The target is protein archease, from Archaea.

Target sequence: MTSTNKPYEFLDHTADVKFRAYGKTLEEAFANAAKALFSVITDINNVKPKYIKRVGVKSTRLRSLLYDFLEELVTLQDTEGFLLHDVESLHIDKDHLHLSAALAGDTYQGQYDIACHIKAVTYSDMEIKKEGNTWVVQVVPDI

Starting binder sequence: SDEVRRLRAEIRRLMAEIYRLRDEIRNLREAGNPSDEPIIRRLIDENYAVRKQAGPVILALRAAQ

Here is the predicted structure of the unmutated complex.
Amino acid sequence: MTSTNKPYEFLDHTADVKFRAYGKTLEEAFANAAKALFSVITDINNVKPKYIKRVGVKSTRLRSLLYDFLEELVTLQDTEGFLLHDVESLHIDKDHLHLSAALAGDTYQGQYDIACHIKAVTYSDMEIKKEGNTWVVQVVPDI
Amino acid sequence: SDEVRRLRAEIRRLMAEIYRLRDEIRNLREAGNPSDEPIIRRLIDENYAVRKQAGPVILALRAAQ
């Protein structure tokens, strides 16, 4: 049984990083997946929450919605230098597979320590499931 | 100015390519054909390269405005 007391954790993986993110709701688990993703890139606790970036994605399935959301974040990081501090809000319309989020963070201009870059989000070992009262989201980004 | 106009046009092209490649990768992965894995890898590498190209152009536009 995975722990319900932490928002995310990194798991052993051979060539890439793997994480599980948790939440009492699906929205919370997706928000914590975004935090885990950016924790691969930098120490998000050091990123100052200087402004709110708003994102929206649509997809055709829940797994693709997670993929599109995390890929949008990777795109923002690489093209605009966005670094996440925290997720202010995240809403999922399950009927229309619509996600909107307000992301607190900063723009990288050399002031933060960057540990690595993410090439892609993958479907490899991707899981979205509810275990007991906890939603679990597992992702393997390609580094 | 001509510089701003040129930078905006280049950003539009690069962003369109980023999203086109992302859509193509998603579609191939959802189709699930194992023979597509080398193609998917090439598209991932290309998308990454385009993203790294776009960042400096966007910063240059911000500085020019």

The structures and binding effects described here all come from computation, and none has been measured.

Q: True or false: with p.Arg26Ser+p.Tyr48Phe+p.Lys52Pro+p.Ile58Pro, the binder is predicted to hold the target less tightly than the starting design does.

A: True, far less tightly, and it cannot be placed reliably on the target. The mutations remove the salt bridges from binder Arg26 to target Asp68 and from binder Lys52 to target Asp78. They also put two prolines into the binder's second helix, which may distort it, though no single change can be blamed. The starting sequence remains the working design.

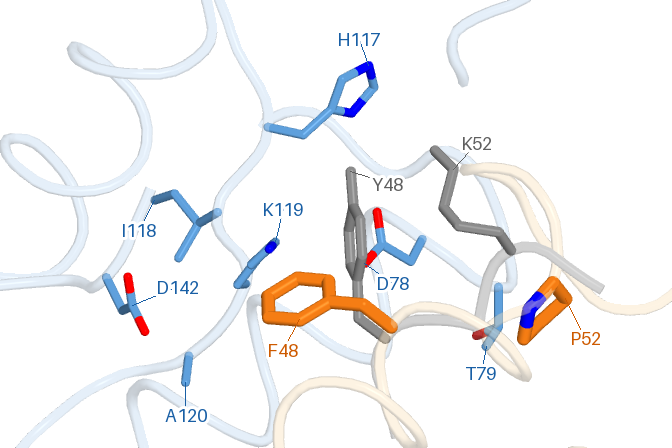
p.Tyr48Phe and p.Lys52Pro are overlaid on the earlier pose near target Asp78, His117 and Lys119, with old side chains gray, new ones orange and target residues blue. These views use one predicted model apiece and draw its polar contacts as dashes; the text goes by what most predictions agree on, which may be fewer bonds.

Q: Is p.Arg51Glu likely to gain or lose affinity for the target?

A: It is predicted to lose a great deal, and no dependable pose emerges. From the second helix, binder Arg51 rests against target Thr75, forms a salt bridge with Asp78 and hydrogen-bonds to the backbone of Ile118 and Lys119. Glutamate cannot donate those hydrogen bonds and would probably repel Asp78.

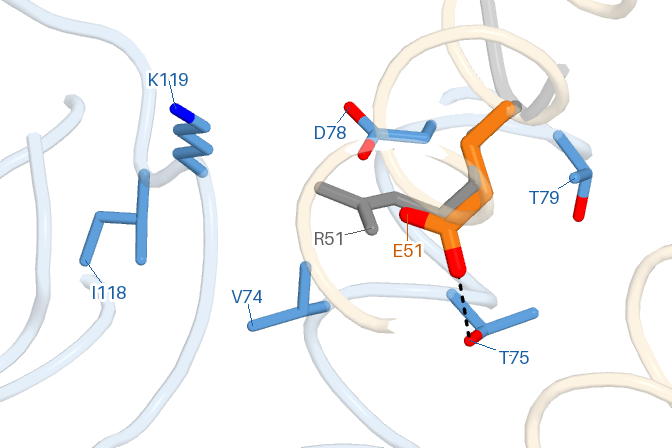
p.Arg51Glu is shown with target Thr75, Asp78, Ile118 and Lys119.

Q: What is the expected binding outcome of p.Tyr19Glu relative to the working design?

A: Binding is likely impaired. Tyr19, in the binder's first helix, hydrogen-bonds to target Glu72, whereas glutamate finds no lasting partner. Farther along, binder Glu30 loses its hydrogen bond to target Tyr123. The tyrosine's reach and hydroxyl group seem to suit this acidic spot.

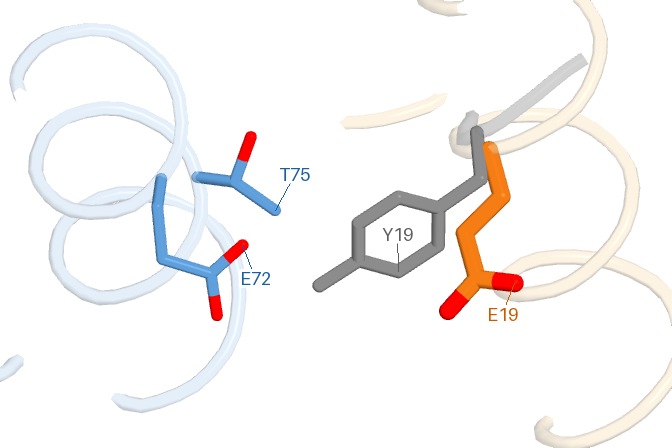
p.Tyr19Glu is shown with target Glu72 and Thr75.

Q: True or false: the p.Arg22Asp variant is predicted to bind less tightly than the working design.

A: True, by a wide margin, and its position on the target becomes uncertain. Arg22, in the binder's first helix, lies against target Glu71, pairs with Glu72 and hydrogen-bonds to Thr75. Aspartate is probably too short to replace these contacts, and it brings negative charge to an acidic patch.

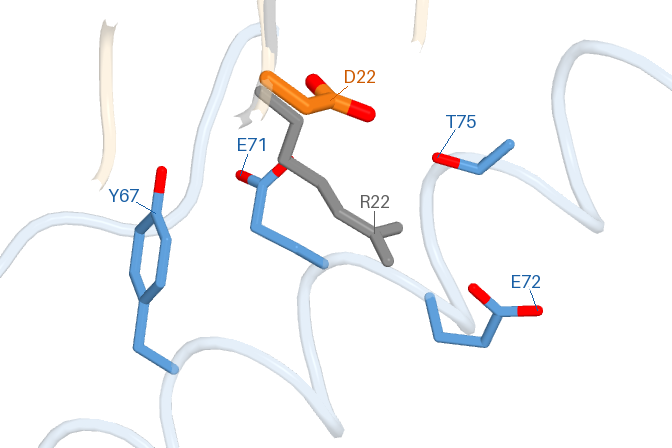
p.Arg22Asp is overlaid on the earlier pose beside target Glu71, Glu72 and Thr75.

Q: Would p.Glu30Asp+p.Arg51Tyr+p.Lys52Glu+p.Gly55Tyr be expected to gain or lose affinity?

A: It is expected to lose heavily, with no trustworthy model of the complex. Both binder salt bridges to target Asp78 are removed, and a bulky ring replaces binder Gly55, which only grazes Asp78 and Thr79. Shortening binder Glu30 may also disturb its hydrogen bonds to target Ser64 and Tyr123. These effects cannot be separated here.

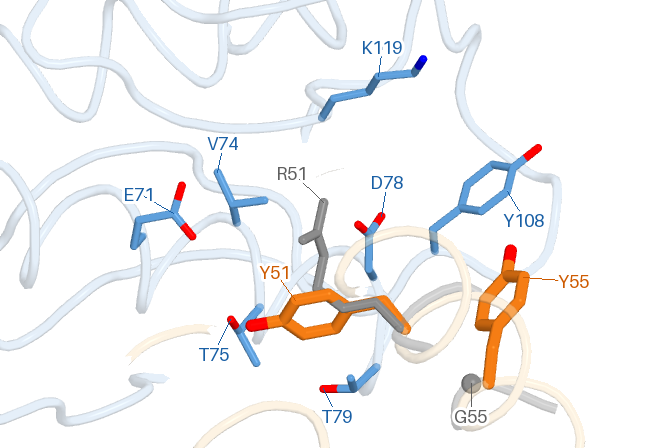
p.Arg51Tyr and p.Gly55Tyr are overlaid on the earlier pose near target Thr75, Asp78 and Thr79.

Q: How is p.Arg22Pro expected to compare with the working design?

A: Binding is likely much impaired, and the binder finds no convincing placement. Proline adds no negative charge, but like aspartate it gives up the arginine's contacts with target Glu71, Glu72 and Thr75. That shared loss may explain both results, and proline could also kink the first helix.

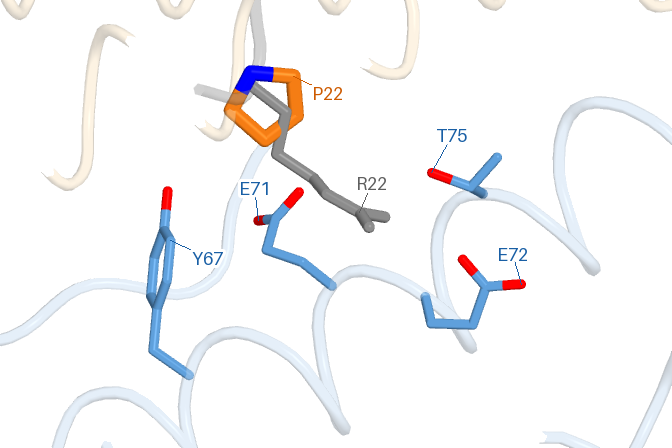
p.Arg22Pro is shown with target Glu71, Glu72 and Thr75.

Q: True or false: p.Tyr19Met weakens predicted binding relative to the working design.

A: True, the modelled binding is weaker. Methionine cannot replace the hydrogen bond to target Glu72. Binder Arg22 and Arg26 also lose packing against the target, although binder Arg29 gains some against target Tyr67. Since a neutral replacement suffers too, charge repulsion alone is unlikely to explain the outcomes at position 19.

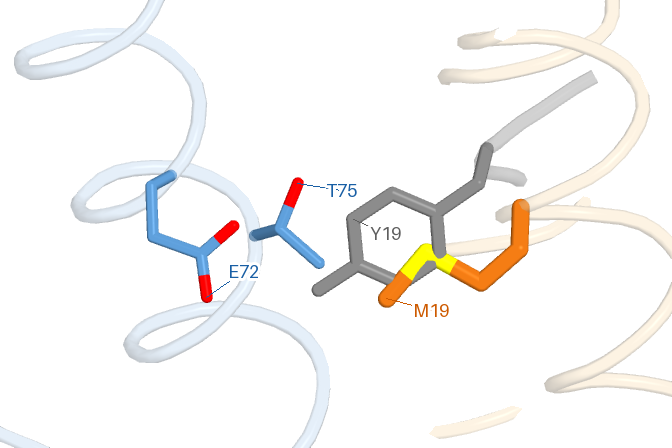
p.Tyr19Met is shown with target Glu72 and Thr75.

Q: Is affinity likely to rise or fall with p.Arg51Gln?

A: It is predicted to fall steeply, leaving no reliable pose. Glutamine can donate hydrogen bonds, but it is shorter than arginine and uncharged. Polarity alone appears insufficient to link target Asp78 with the backbone of Ile118 and Lys119.

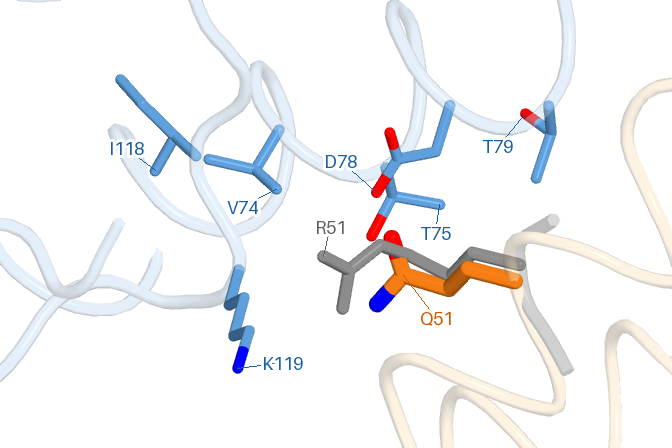
p.Arg51Gln is shown with target Asp78, Ile118 and Lys119.

Q: What binding outcome is expected for p.Ile44Gln+p.Tyr48Trp+p.Lys52Ser+p.Ile58Gln?

A: Binding is likely comparable to that of the working design, which is retained. On the binder's second helix, Gln44 still meets target Ala120 and Trp48 still meets target Lys119, but each has less contact than the residue it replaces. Binder Ser52 lets go of target Asp78, Gln58 merely brushes target Thr79, and Asp45 loses its salt bridge to target Lys119. New packing between binder Ala54 and target Thr79 may compensate in part. These positions seem fairly tolerant, at least in this combination.

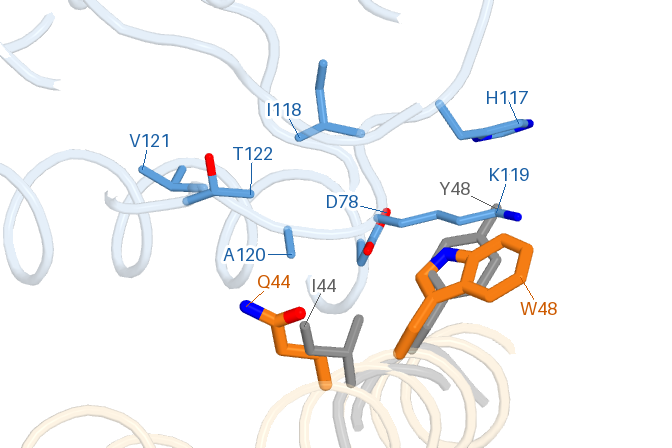
p.Tyr48Trp and p.Ile44Gln are shown with target His117, Lys119 and Ala120.

Q: True or false: the p.Lys52Gln variant is predicted to bind less tightly than the working design.

A: False; it is predicted to bind more tightly and becomes the working design. The salt bridge from binder position 52 to target Asp78 gives way to a hydrogen bond. Binder Arg51 already pairs with that aspartate, so a neutral donor may keep the contact without crowding positive charges together. The contacts alone do not settle the reason.

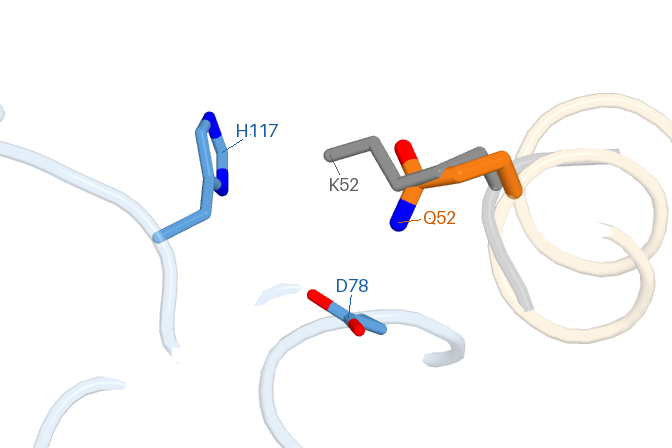
p.Lys52Gln is shown with target Asp78 and His117.

Q: Should p.Arg51Tyr, on its own, be expected to gain or lose affinity?

A: A large loss is predicted, and the binding arrangement is left unresolved. Tyrosine offers bulk and a hydroxyl but no positive charge for target Asp78. Together with the glutamate and glutamine results, this suggests that the site depends on arginine's combination of length, charge and hydrogen-bond donors.

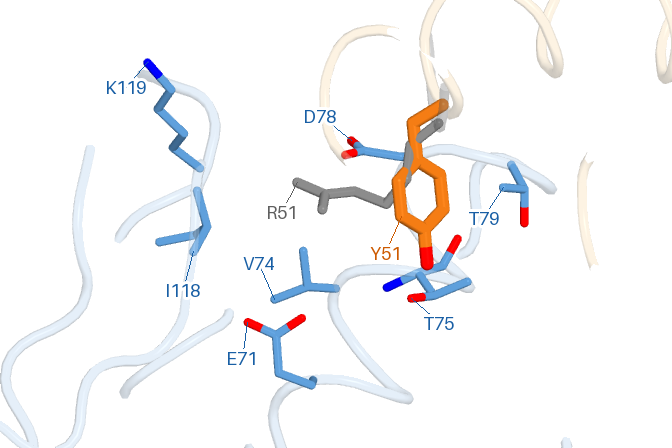
p.Arg51Tyr is overlaid on the earlier pose beside target Asp78, Ile118 and Lys119.

Q: How is p.Met15Gln+p.Asp45Phe+p.Gln52Tyr+p.Ala54Val expected to fare against the working design?

A: Binding is likely much impaired, and the binder shifts on the target. Binder Gln15 and Val54 both touch target Thr79, but Phe45 forfeits the salt bridge to target Lys119 and Tyr52 the hydrogen bond to target Asp78. Binder Arg26 and Glu30 also lose contacts, and new ones from binder Arg62 to target Tyr108 and Gln109 apparently fail to compensate. Which mutation drives the shift is unclear.

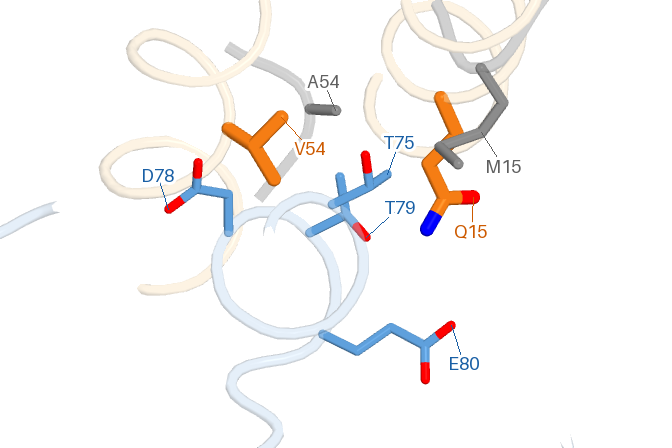
p.Met15Gln and p.Ala54Val are shown with target Thr75, Asp78, Thr79 and Glu80.

Q: True or false: p.Val4Ile lowers predicted affinity relative to the working design.

A: False; predicted binding is roughly equal, and the mutation is not kept. Neither side chain makes lasting contact with the target from this position near the binder's N terminus. A hydrogen bond appears between binder Arg29 and the backbone of target Val121, without evident benefit.

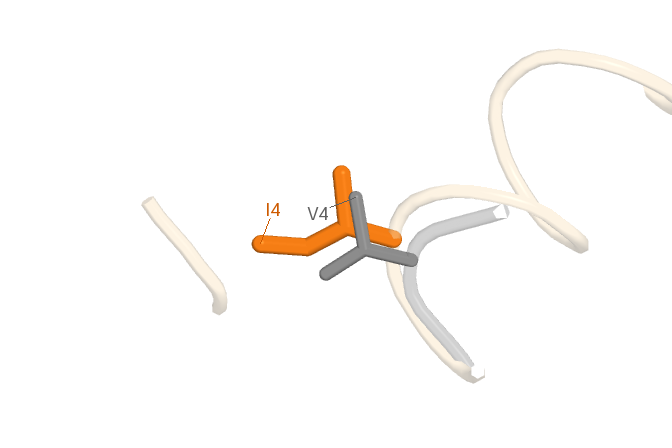
p.Val4Ile is shown with no target residue near enough to draw.

Q: Is the p.Arg29Gln variant likely to gain or lose affinity?

A: It is predicted to gain substantially and becomes the working design. Near the end of the binder's first helix, Arg29 simply leans on Tyr123 in a target loop. Glutamine keeps that packing and adds a hydrogen bond to the tyrosine's backbone. The shorter amide seems to fit this loop well enough to outweigh a lost hydrogen bond between binder Glu30 and target Ser64.

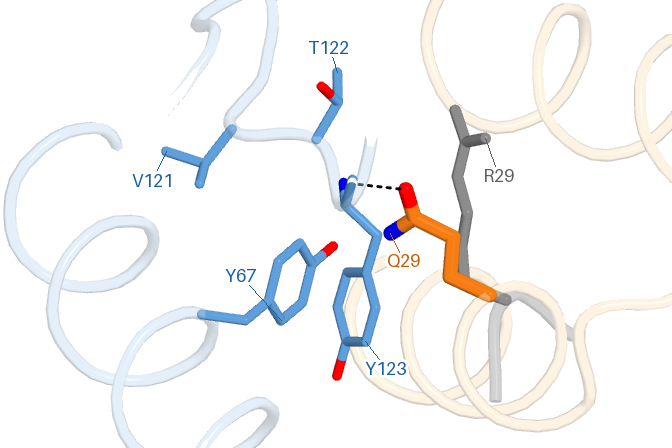
p.Arg29Gln is shown with target Tyr67, Val121, Thr122 and Tyr123.

Q: What is the expected effect on binding of p.Tyr19Lys+p.Arg22Glu+p.Glu30Asp+p.Ile44Gln?

A: Binding is likely much impaired. Binder Glu22 keeps a hydrogen bond to target Thr75 but sets its negative charge beside Glu71 and Glu72, while binder Lys19 fails to engage Glu72. Binder Asp30 and Gln44 find new hydrogen bonds, yet Gln29 loses its bond to the backbone of target Tyr123. The result fits the earlier losses at positions 19 and 22 without isolating either.

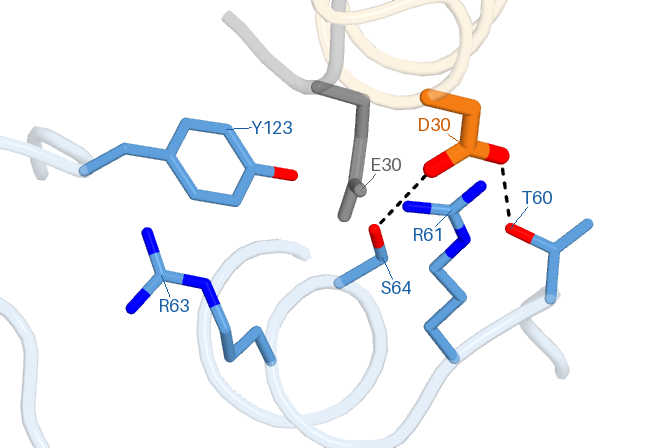
p.Glu30Asp is shown with target Thr60, Arg61, Ser64 and Tyr123.

Q: True or false: p.Ile18Arg+p.Arg41Asp+p.Arg51Asp+p.Gln52Asp is predicted to bind less tightly than the working design.

A: True, far less tightly, with no credible pose. Binder Arg41 and Arg51 normally pair with target Asp142 and Asp78, and binder Gln52 hydrogen-bonds to Asp78, so the new aspartates would all face like charges. Binder Ile18 has only glancing contact to lose. Replacing Arg51 could be enough, judging from the single mutations there.

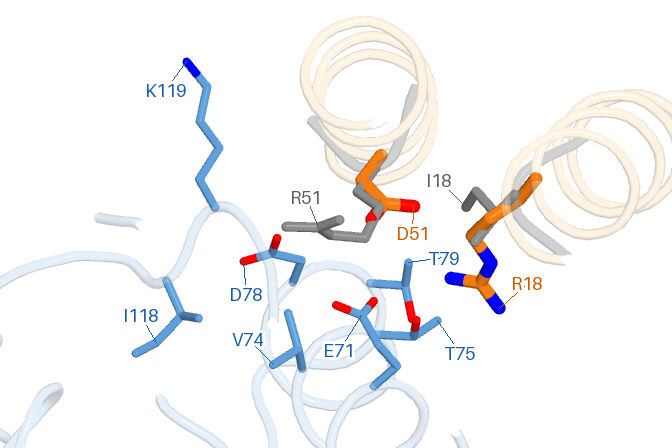
p.Arg51Asp and p.Ile18Arg are overlaid on the earlier pose near target Thr75, Asp78 and Thr79.

Q: Is p.Met15Phe+p.Arg22Ile+p.Gln29Thr+p.Arg51Leu likely to raise or lower affinity?

A: It is predicted to lower it sharply, and the binder cannot be positioned with any certainty. Hydrophobic side chains at binder positions 22 and 51 cannot form salt bridges with target Glu72 and Asp78. Those losses are plausible causes, though the changes at binder Met15, against target Thr79, and Gln29, against target Tyr123, may contribute.

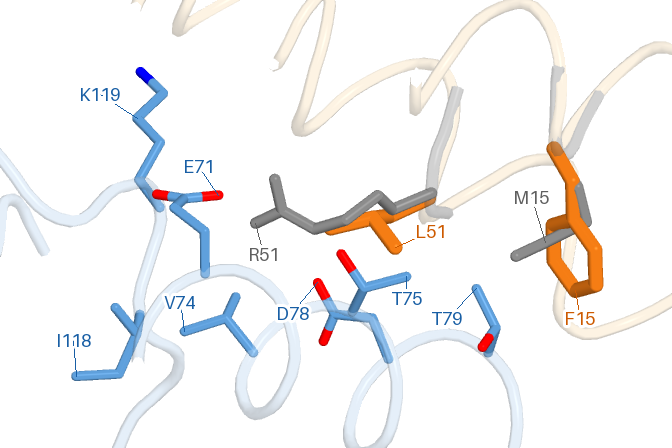
p.Arg51Leu and p.Met15Phe are overlaid on the earlier pose near target Thr75, Asp78 and Thr79.

Q: How is p.Ile25Thr+p.Asn27Asp+p.Ser35Glu+p.Ile58Val expected to bind relative to the working design?

A: Binding is likely improved, and all four mutations are kept. Binder Val58 rests on target Thr79 as isoleucine did, Thr25 still only skims target Tyr67, and positions 27 and 35 have no persistent target contact. Meanwhile, binder Arg22 loses its hydrogen bond to target Thr75, Arg26 loses packing against target Asp68, and binder Asp23 comes near that same acid. The contacts do not explain the gain, and no one mutation can be credited.

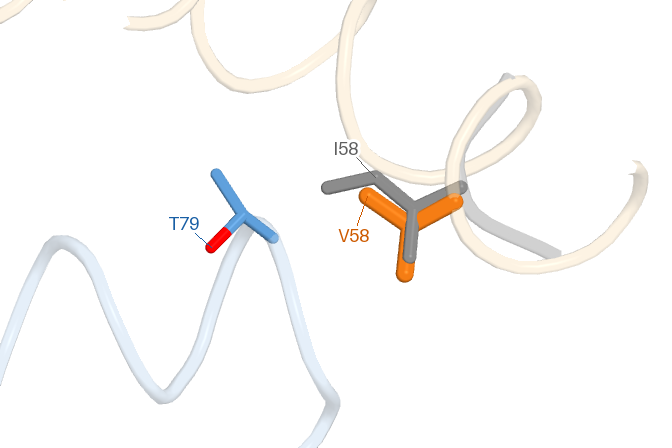
p.Ile58Val is shown with target Thr79.

The best design overall carries p.Ile25Thr+p.Asn27Asp+p.Arg29Gln+p.Ser35Glu+p.Lys52Gln+p.Ile58Val. It is predicted to bind far better than the starting design, with a confidently modelled interface.

Final binder sequence: SDEVRRLRAEIRRLMAEIYRLRDETRDLQEAGNPEDEPIIRRLIDENYAVRQQAGPVVLALRAAQ

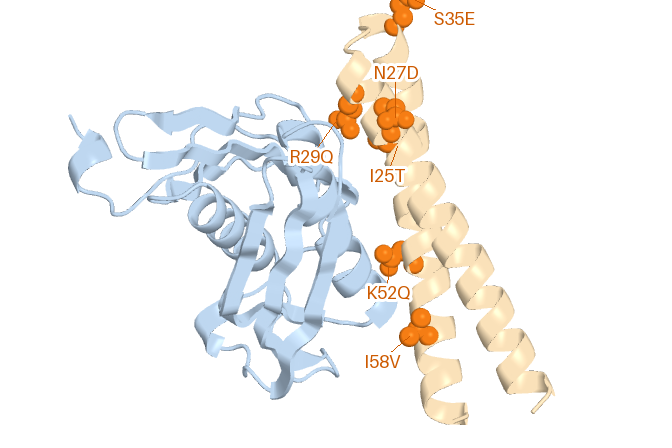
The whole final complex is shown with the target pale blue, the binder pale orange and side chains that differ from the start as orange spheres.

For this target, the predictions favor arginines facing its acidic helix. Binder Arg51 joins target Asp78 to the backbone of Ile118 and Lys119, and binder Arg22 pairs with target Glu72; every replacement tried at either position comes with a large predicted loss. Binder Tyr19 is also preferred, probably for its hydrogen bond to Glu72. Around these anchors, glutamine is favored over the original basic residues at binder position 29, against target Tyr123, and position 52, beside target Asp78.

The modelled interface also keeps salt bridges from binder Arg26, Arg41 and Asp45 to target Asp68, Asp142 and Lys119, respectively, and packing from binder Met15, Ala54 and Val58 around target Thr79, though none of these is tested alone. Binder positions 44, 48 and 58 appear more forgiving. The predictions argue against acidic side chains facing target Glu71, Glu72 or Asp78, against neutral substitutes for the anchoring arginines, and against proline within the binding helices.